# Redesigning a minibinder against Tropheryma whipplei guanylate kinase

The target was guanylate kinase from Tropheryma whipplei, the enzyme that phosphorylates GMP to GDP.

Target sequence: MQLFDLWTDLLDLLTIVAGPTAVGKGTVISHLRKCHPQVKVSISATTREPRDSERDGIDYYFVTDEVFDCMVRSGQMLEWATVHGLHKYGTPKEEVERLLHTGQPVILEIDLQGMRKVRKILPAVRTVILLPPAWDDLICRIKRRGSESQDEIDARLATAKKELEAIGEFDYKIVNADVEIAANELWLAMNRV

The binder was a three-helix miniprotein of 63 residues.

Starting sequence: RFFRGNDAEDREKMREALRYLREKIETGDENAWNELWVLFDDAEEYLSDEVFNEFGKGILELI

Folding the sequences together gives this model.
Amino acid sequence: MQLFDLWTDLLDLLTIVAGPTAVGKGTVISHLRKCHPQVKVSISATTREPRDSERDGIDYYFVTDEVFDCMVRSGQMLEWATVHGLHKYGTPKEEVERLLHTGQPVILEIDLQGMRKVRKILPAVRTVILLPPAWDDLICRIKRRGSESQDEIDARLATAKKELEAIGEFDYKIVNADVEIAANELWLAMNRV
Amino acid sequence: RFFRGNDAEDREKMREALRYLREKIETGDENAWNELWVLFDDAEEYLSDEVFNEFGKGILELI
């Protein structure tokens, strides 16, 4: 309640960035931050073990299941989900609040379901989806040739169709054909009033 | 040309291609999407319907 009132005053700084796994979302955001180092990216919490290249407090806050569950019960998560029925991911409210108080632009790098959860709390939040070029065409070609005899592929196509339909839920759509151009388009979208 | 039109051989090649693409996507390689399309165009032209359905399933899991 009071937290969300404070965020309403700072909401213009906040941008949700979503996109399918294959889009290269991290690469686009990384390039954006090289050009605009003031841009902050919210660090998610996860129950997954870090990979060799990953660092706590940089890539994720790596926490135990017990700590994560405590954060959920205490209302410390802006949004969270279980991924693949195994690992939990969530956006700590305190992390986002800390970044917004810097007065700098803040990116929430989250998925479609996370975007929907945040939008229920913050309906005016800016939302951007990154897409690889010809993503819908690829899905359509798989459906056209293979769909007539394969119940399993039809289920996967239904999931992909839901993701395609969700594109219209976002304020801005950016096709990542070139990382530098996509990063510049993201920067421009983040500065729209 | 990657796929040869022989189902047994092409299934092996398909599995290796999907493993390769998964690694590239997961590491954020900016060429991964273009490489996926090159392989997909080849698959669409040369794979049998049966192997193409297997490939399509694998692609949908990656994207």

The site centred on a target helix presenting hydrophobic Trp135, Leu138, Ile139 and Ile142 alongside Arg141, followed by a loop from Arg145 to Glu148. Thr21, Ala22, Thr27, Arg156 and Val179 lay around it. The starting binder covered this surface mainly with its second and third helices, setting nonpolar side chains against the hydrophobic patch and acids against the arginines.

Every structure and every effect on binding described here was computed, not measured. Each step applied one or more swaps to the working design, meaning the best sequence up to that point.

1. D41P+D49K+I59W changed binder Asp41 in helix 2 and Asp49 in helix 3, salt-bridged to target Arg141 and Arg145 respectively, and Ile59, which rested on target Ile142. Predicted binding was far weaker, and the swaps were dropped. The variant could not be placed reliably on the target. A proline within a helix, a positive charge facing an arginine and a much bulkier side chain were all plausible causes, but could not be separated.

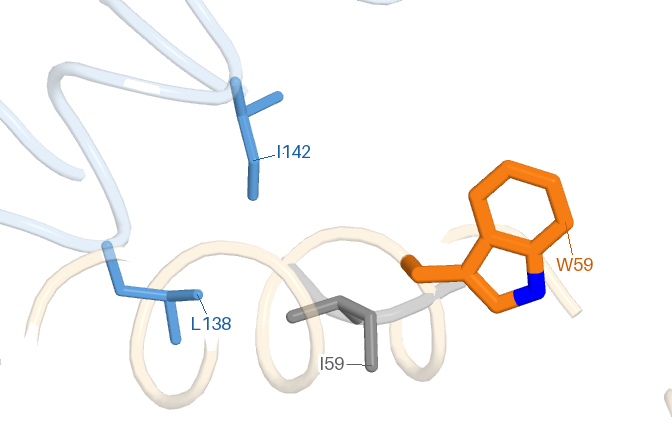
I59W near target Leu138 and Ile142, with the variant laid onto the earlier design's pose, the old side chain gray, the new one orange and target residues blue. In every panel, a dashed line is a polar contact in that particular model; the text follows the consensus of the predictions, so the two can differ.

2. E30L replaced a glutamate in the loop after binder helix 1 that lay against target Val179. The swap was predicted to be strongly deleterious and was discarded. No dependable binding mode emerged, and the original contact did not explain so large an effect.

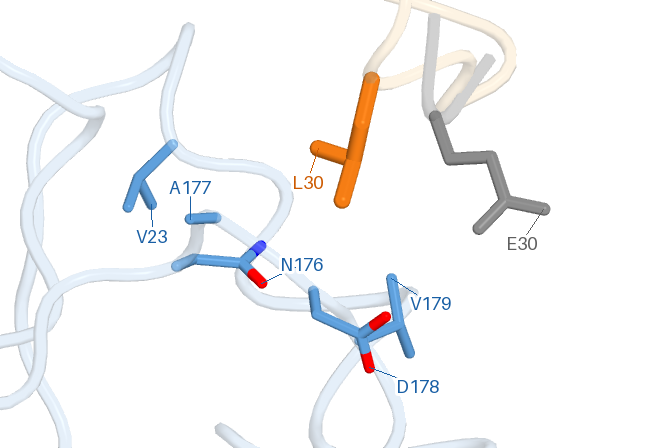
E30L with target Val23 and Asn176 through Val179.

3. I63V shortened the binder's C-terminal residue, which nestled among target Ala22, Trp135, Leu138 and Ile139. The variant underperformed badly in silico, so isoleucine stayed. The modelled complex was too uncertain to read, but valine may have been too small to fill this hydrophobic recess.

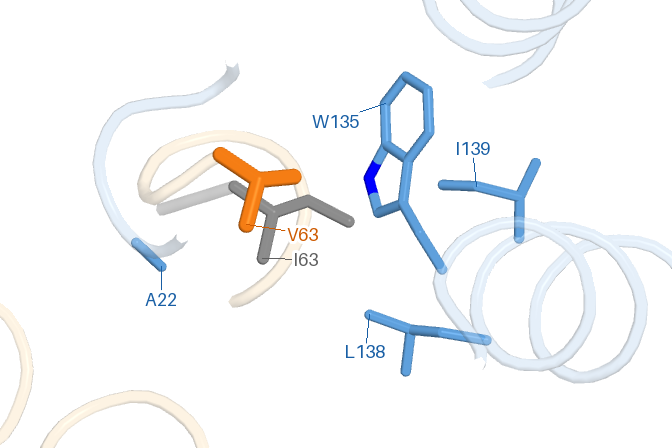
I63V among target Ala22, Trp135, Leu138 and Ile139.

4. K13R altered a lysine in binder helix 1 that had no persistent contact with the target. Predicted binding was essentially unchanged, and the working design stood. Arginine found no partner either, consistent with a charge-preserving swap away from the interface.

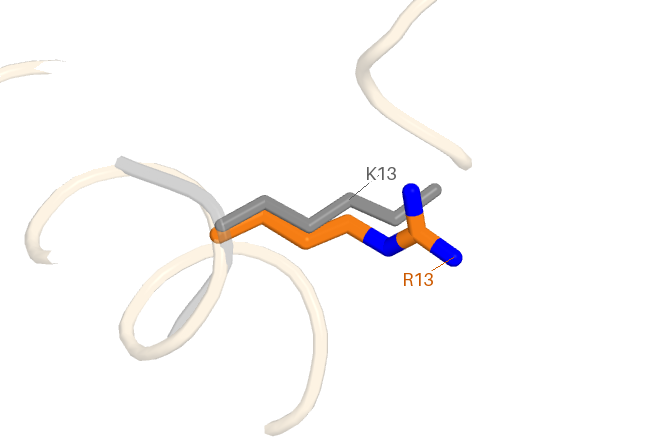
K13R, with no target residue near enough to be drawn.

5. G28R+L36F+L62F enlarged three binder residues. Gly28, in a loop, made a backbone hydrogen bond to target Thr27, Leu36 in helix 2 leaned on target Leu138, and Leu62 in helix 3 grazed target Thr21 and Ala22. Predicted affinity was much lower, and none of the swaps was kept. There was no credible pose to inspect. Losing glycine's backbone freedom or crowding the interface could each have contributed.

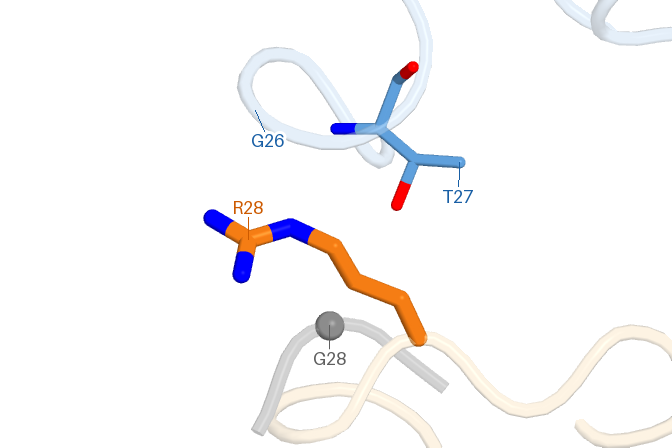
G28R beside target Gly26 and Thr27.

6. F52M+N53K+E61F fell in binder helix 3, where Phe52 lay against target Arg145, Asn53 touched target Gln150, and Glu61 formed a salt bridge with target Arg156. The set was rejected, with predicted binding greatly reduced. Met52 still met Arg145, Lys53 paired with target Glu148, and Phe61 contacted target Glu152 and Arg156 without the salt bridge. Binder Glu44 and Leu47 also lost their backbone hydrogen bonds to Arg145, suggesting that the new contacts did not compensate for a poorer hold on the arginines.

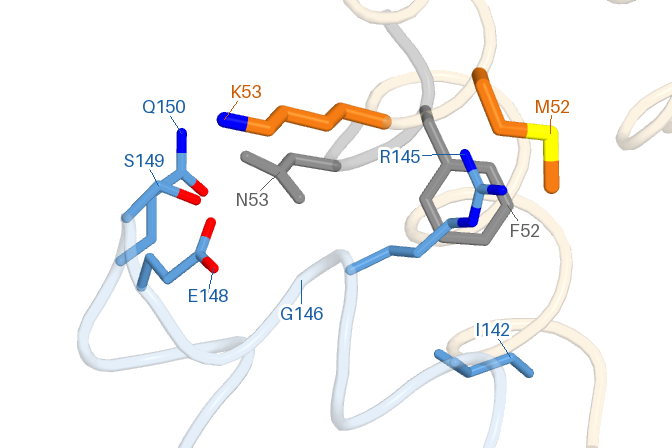
N53K and F52M near target Ile142, Arg145, Glu148 and Gln150.

7. E50A removed an acid from binder helix 3 that made no lasting contact with the target. It was predicted to be neutral and was not adopted. Alanine also stayed clear of the target, so this side chain probably mattered little to the interface.

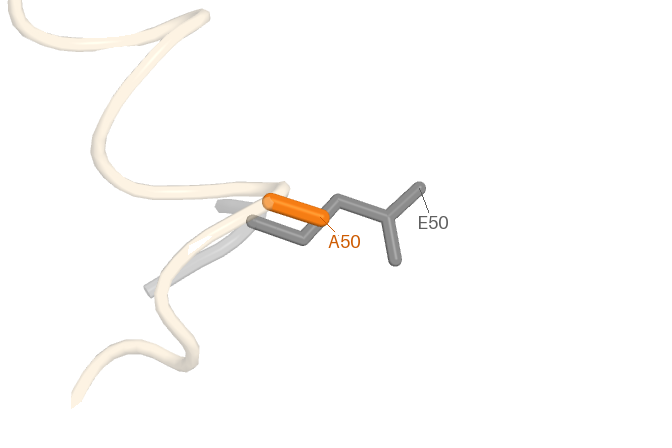
E50A, with no target residue within drawing distance.

8. N34D+N53D+L62I involved binder Asn34, in helix 2 and without a regular partner, Asn53, against target Gln150, and Leu62, at the fringe of target Thr21 and Ala22. Predicted binding was weaker, and the swaps were set aside. Asp53 gained hydrogen bonds to target Ser147, including its backbone. However, binder Trp33 lost its hydrogen bond to the backbone of target Pro133, while binder Ile25 and Ile63 parted from Thr21 and Ala22 respectively. Those losses may have outweighed the gain, though no single swap could be blamed.

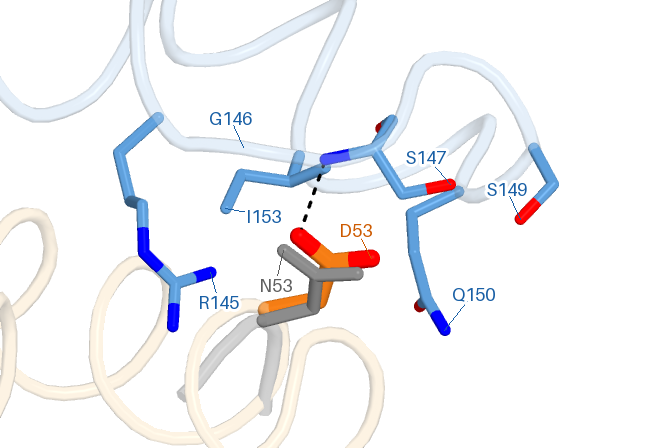
N53D with target Arg145, Gly146, Ser147 and Gln150.

9. E30I+F40V+F52Y changed binder Glu30, next to target Val179, Phe40 in helix 2, which covered target Leu138, Arg141 and Ile142, and Phe52, against target Arg145. The variant performed about as well in silico as the working design, which was retained. Ile30 shifted to target Ala177, Val40 only brushed the old partners, and Tyr52 kept the Arg145 contact. Either the ring at position 40 was dispensable or other changes offset its loss. The contacts did not reveal why isoleucine was tolerated at position 30 here when leucine alone had not been.

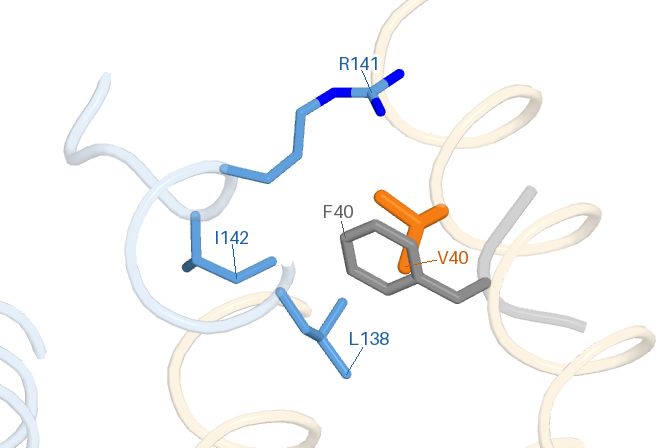
F40V facing target Leu138, Arg141 and Ile142.

10. K57E reversed the charge of a lysine in binder helix 3 that was salt-bridged to target Glu152 and lay against target Arg156. Predicted binding improved, and the variant became the working design. Glu57 made no consistent target contact, and binder Asn53 let go of target Gln150, as binder Leu60 did of target Arg156 and Leu157. The contacts therefore did not explain the gain, although removing a positive charge beside Arg156 may have relieved repulsion.

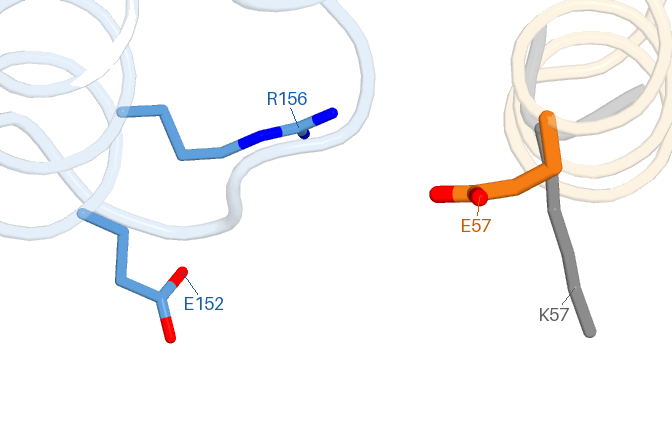
K57E with target Glu152 and Arg156.

11. K13R+L47M+N53Q combined the earlier swap away from the interface with two within it. Binder Leu47, in the loop before helix 3, hydrogen-bonded through its backbone to target Arg145, and Asn53 now only skimmed target Arg145, Gly146 and Arg156. Predicted affinity was higher, and all three swaps joined the working design. Arg13 remained unengaged and Met47 preserved the backbone bond, while Gln53 settled against Gly146 and hydrogen-bonded to target Ser147, including its backbone. The longer amide's reach seemed the likeliest reason, though this step did not isolate it.

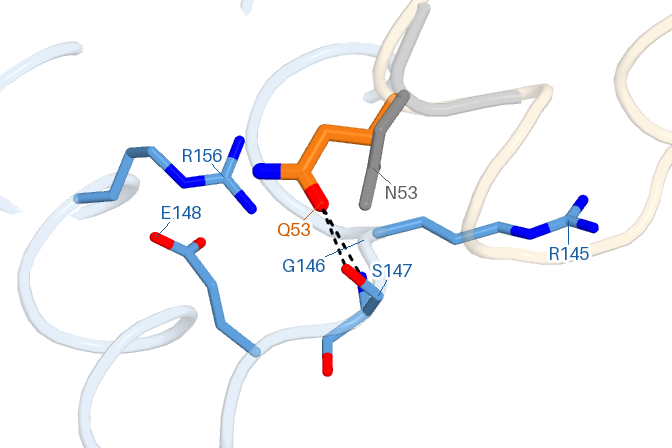
N53Q beside target Arg145 through Glu148, and Arg156.

12. Q53M exchanged the binder glutamine that engaged target Gly146 and Ser147 for a nonpolar side chain of similar length. Predicted binding was sharply reduced, and glutamine stayed. Met53 made only glancing contacts and no bonds to Ser147, and binder Ile63 lost a backbone hydrogen bond to target Ala22. This single swap suggested that length was not enough at position 53 and that the amide mattered.

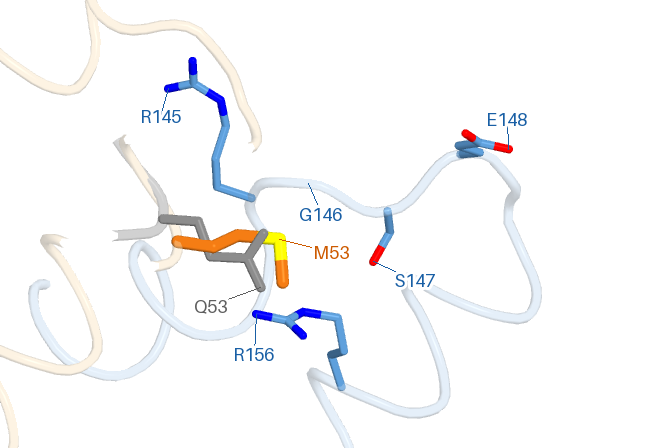
Q53M with target Arg145 through Glu148, and Arg156.

13. E44D shortened an acid in binder helix 2 that formed a salt bridge with target Arg141 and a backbone hydrogen bond to target Arg145. The swap was predicted to be deleterious and was not kept. Asp44 retained those interactions and added a salt bridge to Arg145, but binder Trp33 no longer lay against target Pro133. The shorter side chain may have shifted the binder at the expense of fit elsewhere.

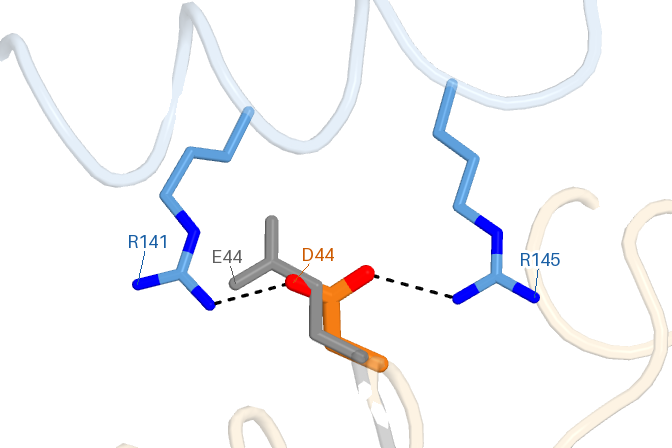
E44D with target Arg141 and Arg145.

14. I25S+A43M+L60I put a swap in each binder helix. Ile25 sat against target Thr21 and Ala22, Ala43 just reached target Arg145, and Leu60 rested on target Ile142. The variant fell far short in silico and was abandoned. Its position on the target was uncertain, so I could only suspect lost hydrophobic contact at position 25, added bulk at 43 or altered branching at 60.

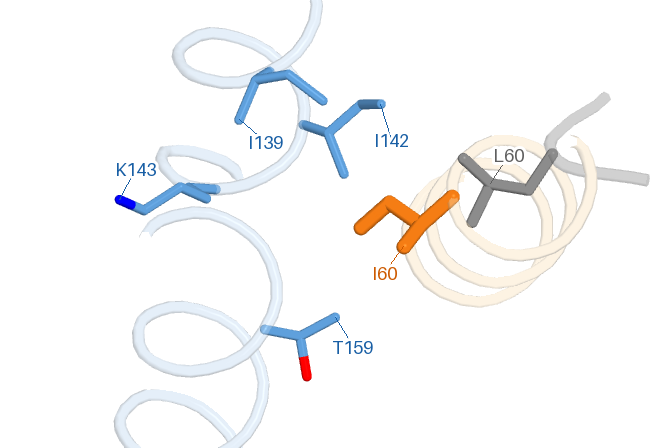
L60I near target Ile139, Ile142, Lys143 and Thr159.

15. I25Q+Q53H+L62H replaced binder Ile25, against target Thr21 and Ala22, Gln53, bonded to target Ser147, and Leu62, in faint contact with Thr21. Predicted affinity was far lower, leaving the working design as it was. Gln25 kept the old neighbours and His62 met Thr21 more fully, while His53 gave up Ser147 to contact target Arg156 and bond to the backbone of target Arg145. New salt bridges appeared elsewhere, but binder Trp37 lost target Asp137 and binder Ile59 lost target Ile142. Losing Ser147 echoed step 12, although the other swaps may also have contributed.

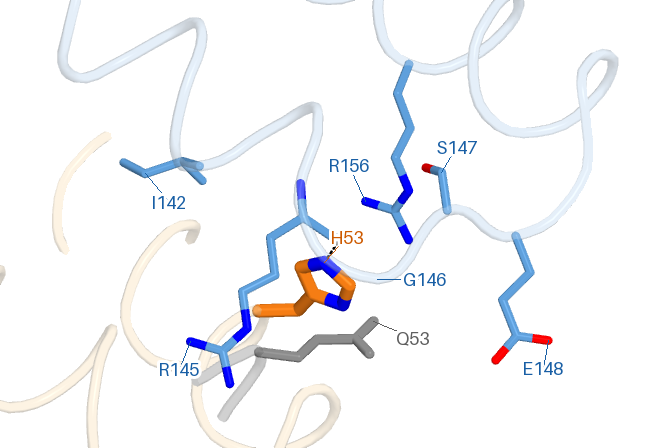
Q53H near target Ile142, Arg145, Ser147 and Arg156.

The best design overall came from step 11 and carried K13R+L47M+N53Q+K57E. Its predicted binding was much stronger than that of the starting design, and its interface was modelled with confidence.

Final sequence: RFFRGNDAEDRERMREALRYLREKIETGDENAWNELWVLFDDAEEYMSDEVFQEFGEGILELI

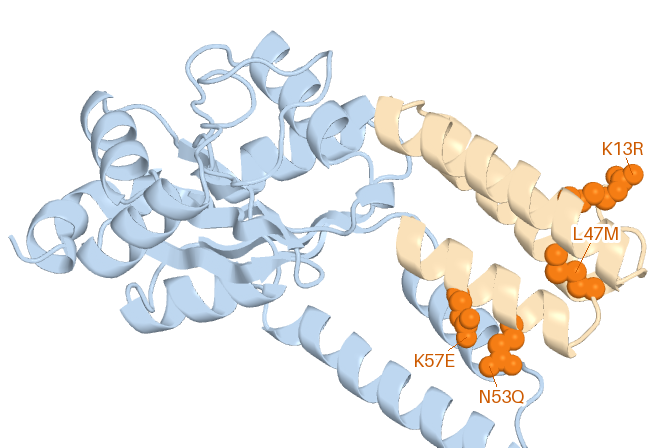
The whole final complex, with the target pale blue, the binder pale orange and side chains that differ from the start as orange spheres.

The predictions favored a binder with a hydrophobic face: Trp33, Leu36, Trp37 and Phe40 around target Leu138, Ile59 and Leu60 on target Ile142, and Ile25 and Ile63 by target Ala22. Ile63 did not tolerate shortening to valine, whereas Phe40 did within a combination, and the tryptophans were never varied. Beside that face, the favored design met target Arg141 and Arg145 with binder Asp41, Glu44 and Asp49, the ring of Phe52 and the backbone at positions 44 and 47. Glutamate was preferred to aspartate at 44.

Along binder helix 3, the predictions favored glutamine at 53, hydrogen-bonded to target Ser147, and glutamate over lysine at 57. They argued against methionine at 53 and leucine at 30 and, less specifically, against combinations that removed the acids facing the arginines or added bulk at 28, 36 and 62. An extra salt bridge was not in itself a sign of stronger predicted binding.